The target is the fibronectin type III-like domain-containing protein from Phocaeicola coprophilus.

Target sequence: MASKGEVLVSCMLKNTGDVKGAEVVQLYVRDKISSVTTPVKALKGFSKVELNPGESRKVTLVLKKDDLKLWNAAMDFVLEPGDFEVFVGASVEDIRLKGNFKVE

Starting minibinder sequence: GLEFNDALILMIHERDDDGNPVSATLVFLATDDDGREWLISVDFRYDSSKRVFDVVRLSTELPLSDENRRRVIEFARKFIASN

This is the structural model for those sequences.
Amino acid sequence: MASKGEVLVSCMLKNTGDVKGAEVVQLYVRDKISSVTTPVKALKGFSKVELNPGESRKVTLVLKKDDLKLWNAAMDFVLEPGDFEVFVGASVEDIRLKGNFKVE
Amino acid sequence: GLEFNDALILMIHERDDDGNPVSATLVFLATDDDGREWLISVDFRYDSSKRVFDVVRLSTELPLSDENRRRVIEFARKFIASN
Repeated sequence: MASKGEVLVSCMLKNTGDVKGAEVVQLYVRDKISSVTTPVKALKGFSKVELNPGESRKVTLVLKKDDLKLWNAAMDFVLEPGDFEVFVGASVEDIRLKGNFKVE
Repeated sequence: GLEFNDALILMIHERDDDGNPVSATLVFLATDDDGREWLISVDFRYDSSKRVFDVVRLSTELPLSDENRRRVIEFARKFIASN
């Protein structure tokens, strides 16, 4: 991902039940190559929508360069080059989509 | 036949100076007749001489006939053209 790159997530949520409820989409990122040990998926975005029975709604989430920056040992807020994983699902334990992207 | 899910990830890797995408990957799910879901990844690069996005790579474990391969590419081109 160059300095002008981004990740967009699009999905359609539908309440197939018979009671009004909330549905959630979550976006996680993992830095595969890090200057520190960070194997954990980090939550970078989410959307929670309330839907009536039978209702559908399109949800979009955006991951931008600033969402990948970290404070390094020199206390600079920087984006490190590396390989990243993107995960999309209802929770960290319920992942439906996965992608890989590189920052250069 | 294949049905394409409406949940997807679009990764824009590179934009030109005017903000137009030039390199992108689209990740989505396809469902076969048995109801099984398969992850499909399509890599695109913009060809300025032809003014179209070329498919650079299609990656999936789903065995694709020539016709289904064409349908996957057409689906992916439609989304990249509208975004």

Every structure and every effect on binding here is a computational prediction, not a measurement.

## Design 1: H13D, L39Q, R57E

Q: Do the binder edits H13D, L39Q and R57E improve complementarity with the target?

A: No, predicted binding worsens. Binder D13 keeps the backbone hydrogen bond with target A2 but loses histidine's packing against target F101. Binder Q39 still meets target L97 and adds a hydrogen bond to the neighboring K98 backbone, while binder position 57 makes no steady contact either way. The pose shifts, and binder R15 lets go of target K4. No single edit can be blamed.

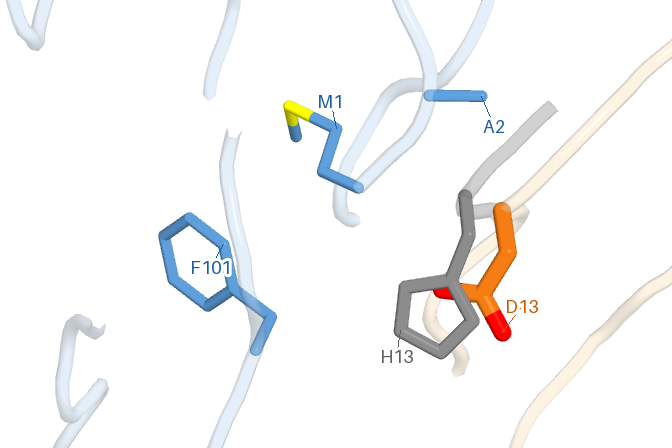
H13D near target M1, A2 and F101, with the old side chain gray, the new one orange and target residues blue. Throughout, dashed lines are the polar contacts of just the one model drawn; some don't hold up in repeat predictions, and the text doesn't count them.

## Design 2: V27F

Q: Would V27F disrupt binding to the target?

A: Yes, modelled binding is weaker than in the starting design. On the binder's third strand, V27 only grazes target K98. Phenylalanine reaches target G99, but binder L10 loses its packing with target L8, and binder R15 its hydrogen bond to target K4. The larger ring may nudge the second strand out of place.

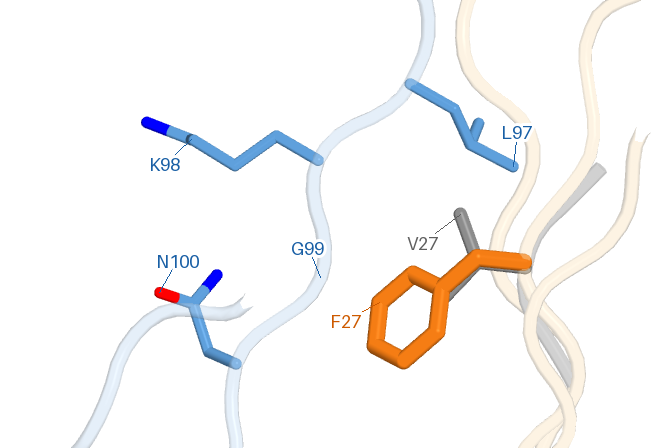
V27F beside target L97, K98, G99 and N100.

## Design 3: D6G, I12V, F28Y

Q: Are D6G, I12V and F28Y likely to make the binder stickier?

A: No, it is predicted to be less sticky. Binder D6 and F28 hardly reach the target, whereas I12 pairs backbones with target E6 and rests against it. The variant cannot be placed reliably, so a looser loop from glycine or thinner packing from valine remains conjecture.

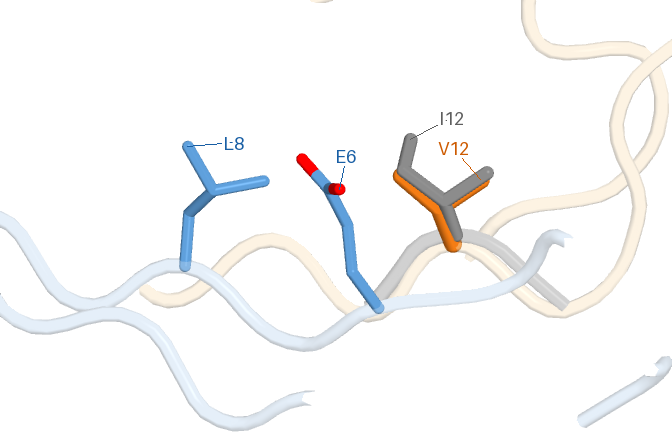
I12V laid onto the earlier design's pose, with target E6 and L8.

## Design 4: I9L, D17K, V27I

Q: What is the net effect of giving the starting design I9L, D17K and V27I?

A: A large net loss in predicted binding. Binder I9 sits against target V88, L97 and K98, while binder D17 and V27 merely brush target K4 and K98, respectively. Reshaping the well-packed isoleucine is a plausible cause, but the edits come together and yield no trustworthy pose.

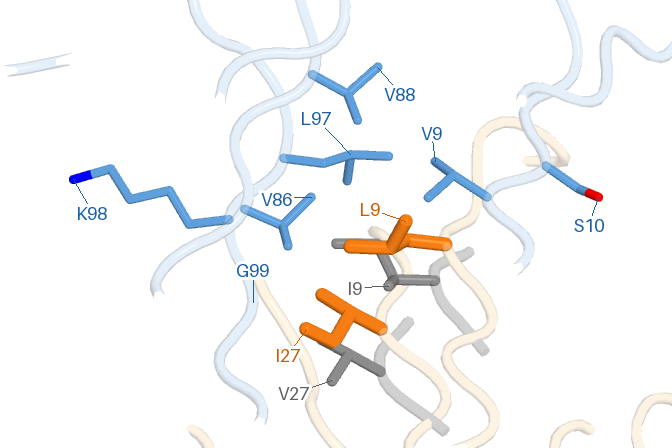
I9L and V27I with target residues including V88, L97 and K98.

## Design 5: A7I

Q: For the A7I variant, in which direction does binding move, if at all?

A: Upward: computed binding improves. In a binder loop, alanine touches target C11, whereas isoleucine reaches target V9 and L97. The pose shifts: binder I9 leaves target V88, L97 and K98, and binder L2 settles against target N15, G21 and A22. The larger hydrophobic side chain seems to favor a seating that engages the binder's first strand. A7I is carried forward in the best design so far.

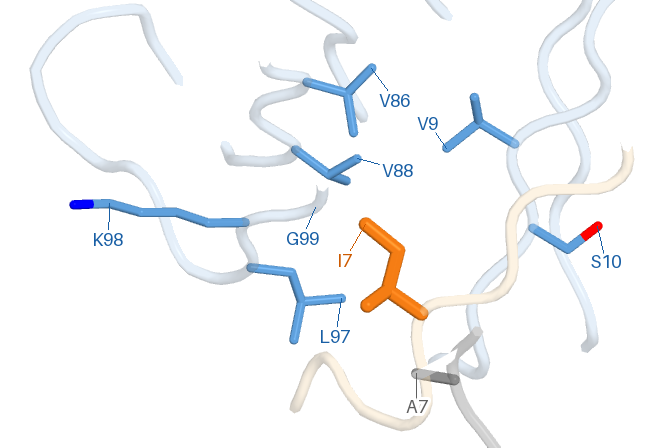
A7I with target residues including V9, V88 and L97.

## Design 6: L2M, L10F, H13L

Q: Do L2M, L10F and H13L improve the fit of the A7I design?

A: No, predicted binding worsens sharply. Binder M2 keeps leucine's packing partners but loses its backbone hydrogen bond to target R96. Binder F10 and L13 add packing against target L8 and M1, respectively, and binder G1 bonds with target T16. However, binder F4 trades target V88 and L97 for C11, and binder I7 leaves target V9. These hydrophobic losses may outweigh the gains.

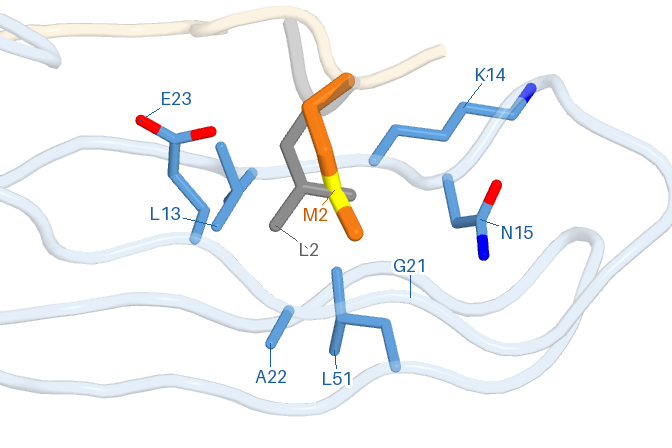
L2M among target L13, K14, N15, G21, A22, E23 and L51.

## Design 7: N5D, I7N, L8N

Q: Would N5D, I7N and L8N disrupt binding?

A: No, predicted binding looks about the same, though the pose is different. The backbone bonds from binder positions 5 and 8 to target M12 and S10 disappear, and binder position 7 moves from target V9 and L97 to K14. The contacts do not explain why this costs so little. The edits are not kept.

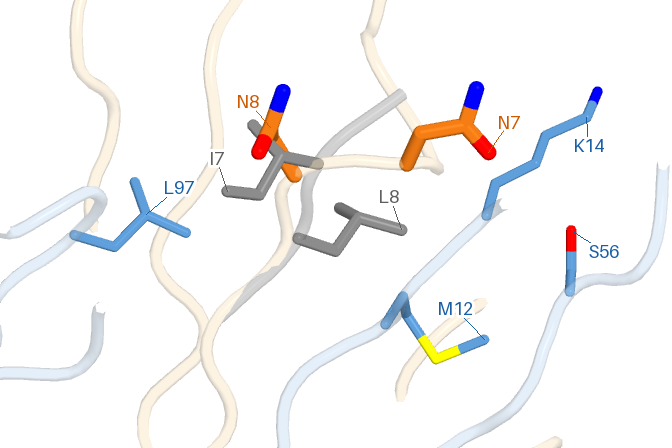
I7N and L8N with target M12, K14, S56 and L97, the old binder laid onto the new pose.

## Design 8: H13L

Q: Is H13L alone likely to make the A7I design stickier?

A: No, it is expected to be far less sticky. Binder H13, on the second strand, pairs backbones with target A2. Leucine could in principle make that bond too, yet no dependable pose emerges. The side chain appears to matter in a way this contact does not reveal.

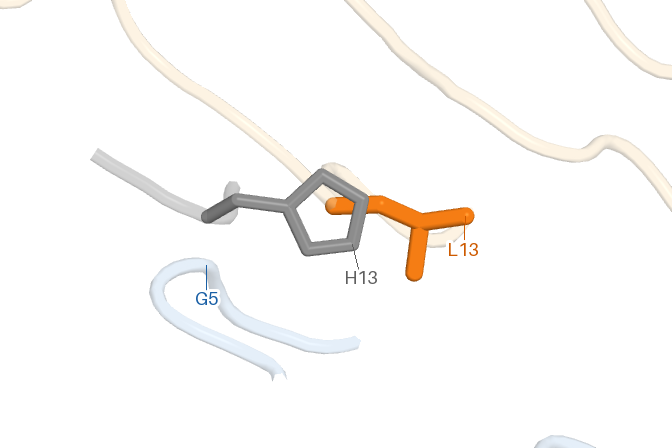
H13L near target G5.

## Design 9: L10F

Q: What is the net effect of adding only L10F to the best design so far?

A: A large net loss in modelled binding. Binder F10 retains the backbone bond with target L8 and now packs against it, while binder I9 gains contact with target V9. These gains leave the loss unexplained: more contact need not mean a better design.

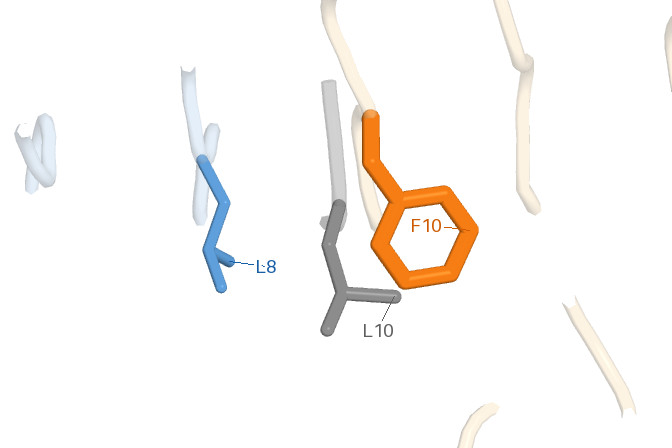
L10F beside target L8.

## Design 10: D6A, I12F, D16E

Q: Which way, if any, does binding move with D6A, I12F and D16E?

A: Downward: predicted binding deteriorates greatly. Binder loop residues D6 and D16 only skim the target, while I12 pairs with target E6. A bulky ring there might disturb the strand pairing, but the variant's placement is too uncertain to tell, and the edit is not tested alone.

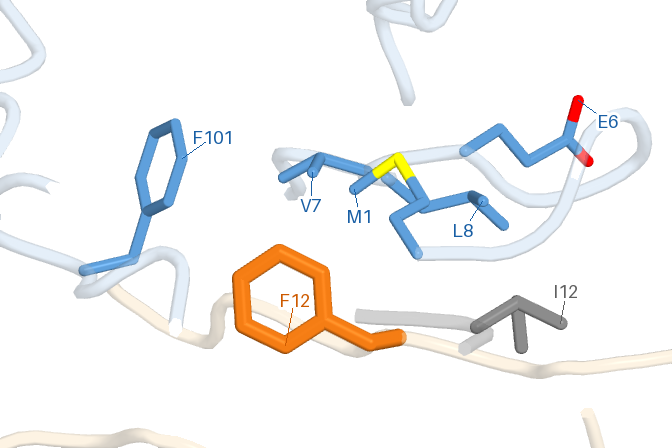
I12F laid onto the earlier design's pose, with target M1, E6, V7, L8 and F101.

## Design 11: E3V, L10F, R15Y

Q: Do E3V, L10F and R15Y improve complementarity at the interface?

A: No, computed binding is much worse. Beforehand, binder E3 and L10 pair backbones with target K14 and L8, and binder R15 lies against target K4 and forms a salt bridge with target E6. Afterward there is no reliable pose. Tyrosine cannot supply that bridge and L10F fares badly alone, so several causes are possible.

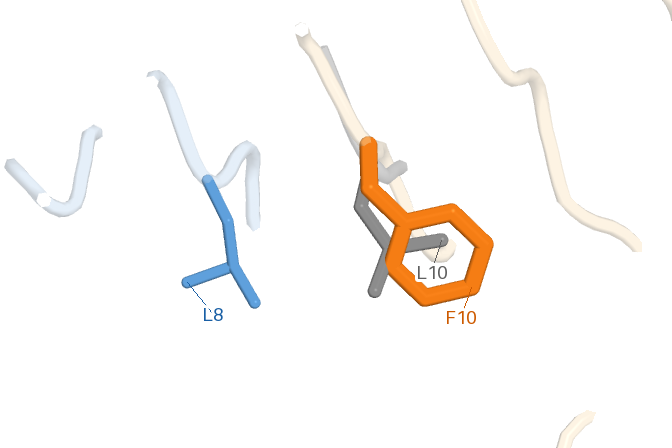
L10F next to target L8.

## Design 12: L2E, E3R, F4A

Q: Would L2E, E3R and F4A, all on the binder's first strand, disrupt binding?

A: Yes, predicted binding is severely disrupted. Binder F4 nestles among target L13, E23, V25, V88, G89, R96 and L97, of which alanine retains only L97. Binder E2 loses some of leucine's packing and brings a negative charge near target E23. Binder R3 preserves the backbone bond with target K14. An emptied pocket and charge repulsion are both reasonable suspects.

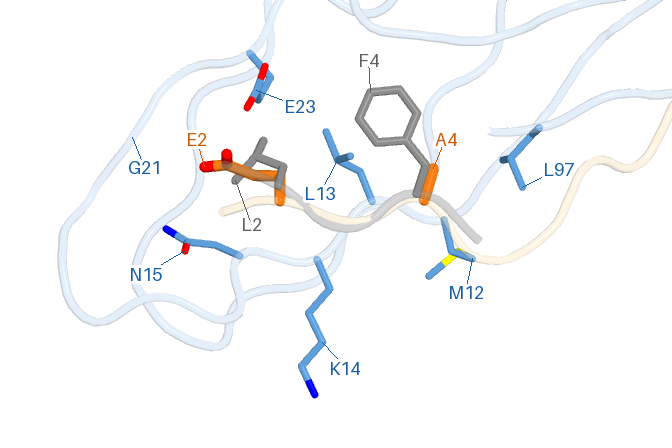
L2E and F4A with target residues including L13, N15, E23 and L97.

## Design 13: L2M, L10F, V72A

Q: Are L2M, L10F and V72A likely to make the binder stickier?

A: Yes, it is predicted to be stickier. Binder M2 keeps leucine's packing and its backbone bond to target R96, binder F10 adds packing against target L8, and binder G1 gains hydrogen bonds with target T16. Position 72, in the binder's helix, has no steady target contact before or after.

L10F alone fares much worse, as does L2M with L10F and H13L, so context evidently matters. V72A might adjust the binder's internal packing, but no variant isolates it. All three edits join A7I in the best design so far.

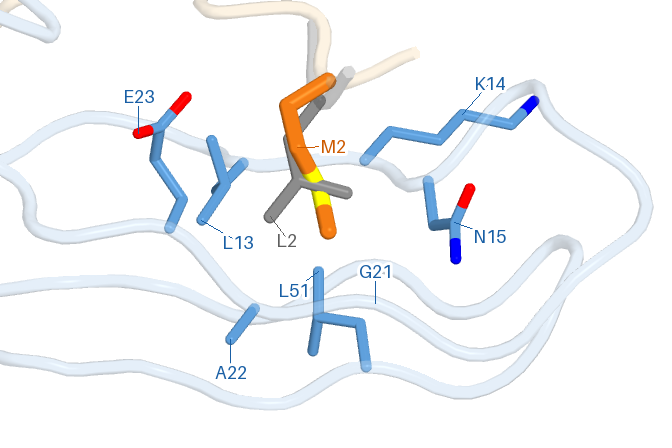
L2M with target L13, K14, N15, G21, A22, E23 and L51.

## Design 14: H13L

Q: What is the net effect of H13L on this updated design?

A: A large net loss in predicted binding. Binder L13 touches target M1 but loses histidine's backbone bond with target A2. Although binder D6 gains target M12, binder R15 loses target K4 and the E6 salt bridge, and binder I7 leaves target K98. Histidine may help seat this end of the strand, since every design replacing it does worse.

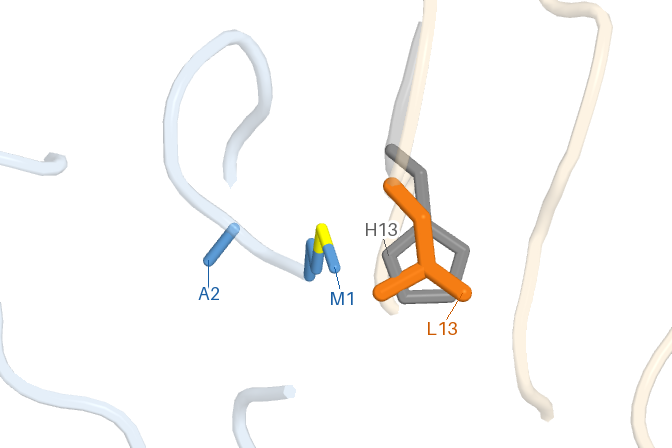
H13L beside target M1 and A2.

## Design 15: V56T

Q: For the V56T variant, what is the direction of any change in binding?

A: Upward: modelled binding improves. Threonine is about the size of valine but carries a hydroxyl. Neither residue, on the binder's fifth strand, steadily contacts the target, and elsewhere binder R15 stops packing against target K4. The contacts do not account for the gain, which may be indirect. V56T is kept.

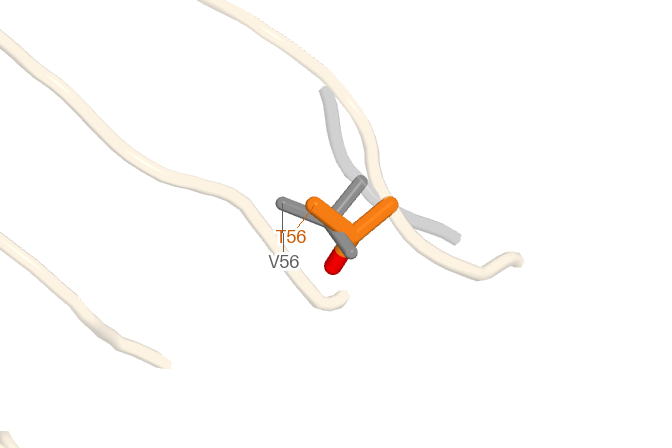
V56T, with no target residue close enough to be drawn.

## Design 16: F4M

Q: Does F4M improve complementarity with the target?

A: No, predicted binding falls steeply. Methionine keeps most of phenylalanine's partners, exchanging target V88 for A90. Binder I12 gains packing with target E6, but binder I7, I9 and M11 lose target K98, N100 and V103, respectively. A rigid aromatic ring may anchor the interface in a way a flexible chain cannot.

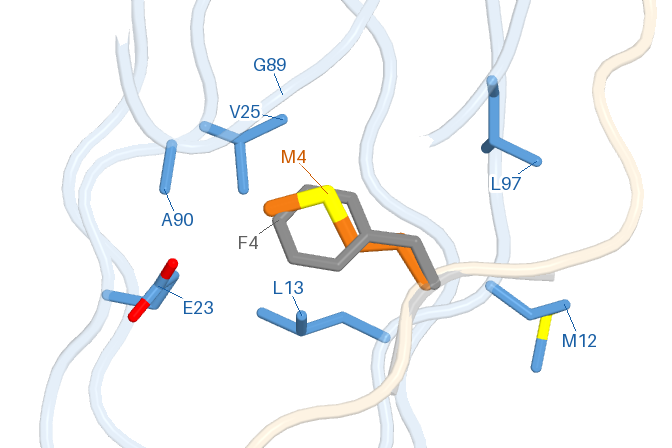
F4M among target M12, L13, E23, V25, G89, A90 and L97.

## Design 17: I9M

Q: Would I9M disrupt binding to the target?

A: Yes, computed binding is badly disrupted. Binder I9 lies against target V86, G99, N100 and F101, and methionine gives up the last two while reaching target V9. Binder I12 again gains packing with target E6, while binder I7 and M11 lose target K98 and V103. Isoleucine's compact, branched shape probably matters beyond its hydrophobicity.

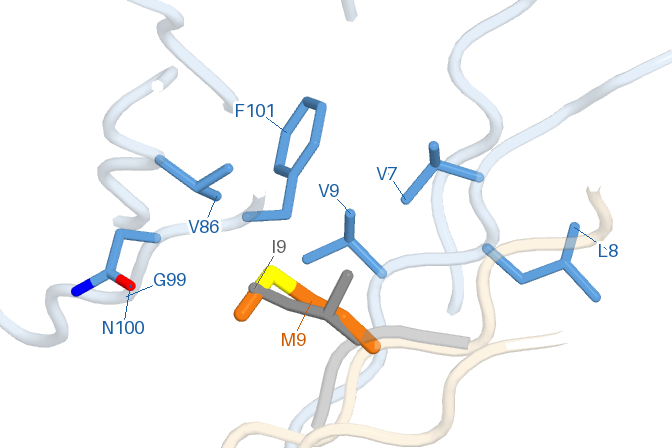
I9M with target residues including V9, V86, G99, N100 and F101.

## The overall best design

Design 15 is the best overall. It carries L2M, A7I, L10F, V56T and V72A, has a confidently modelled interface, and is predicted to bind far better than the start.

Final sequence: GMEFNDILIFMIHERDDDGNPVSATLVFLATDDDGREWLISVDFRYDSSKRVFDVTRLSTELPLSDENRRRAIEFARKFIASN

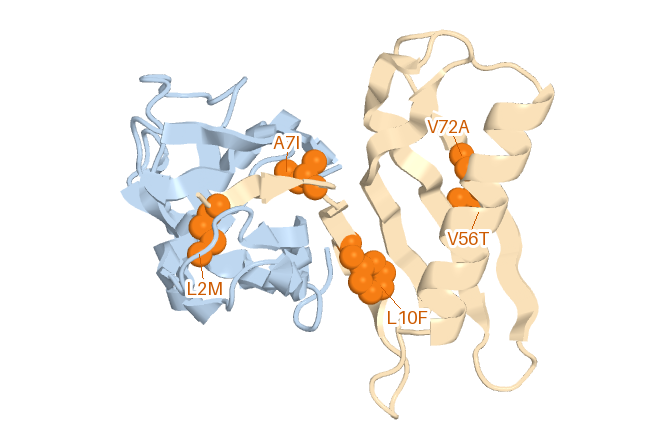
The whole final complex, with the target pale blue, the binder pale orange and side chains that differ from the start as orange spheres.

## What this target wants from a binder

The predictions favor an extended run of backbone pairing, from binder G1, E3, N5, L8, F10 and I12 to target T16, K14, M12, S10, L8 and E6, respectively, with hydrophobic side chains packed in between.

On the binder, they favor methionine or leucine at position 2, against target L13, A22 and L51, and phenylalanine at 4, against target V25, V88 and L97. Isoleucine is preferred at 7, beside target L97, and at 9, beside target V86 and F101. Binder M11, never varied, covers target V7 and F101 through V103. Binder R15 supplies a positive charge for target E6, and histidine is favored at binder position 13, despite having no steady contact in the final model. Binder T56 helps from outside the interface, while F10 is supported only alongside M2 and A72.

The predictions disfavor methionine at binder positions 4 and 9, leucine at 13 and phenylalanine at 27. More tentatively, because these edits come in combinations, they argue against a negative charge near target E23, a small side chain at binder position 4, and replacing binder I12 or R15.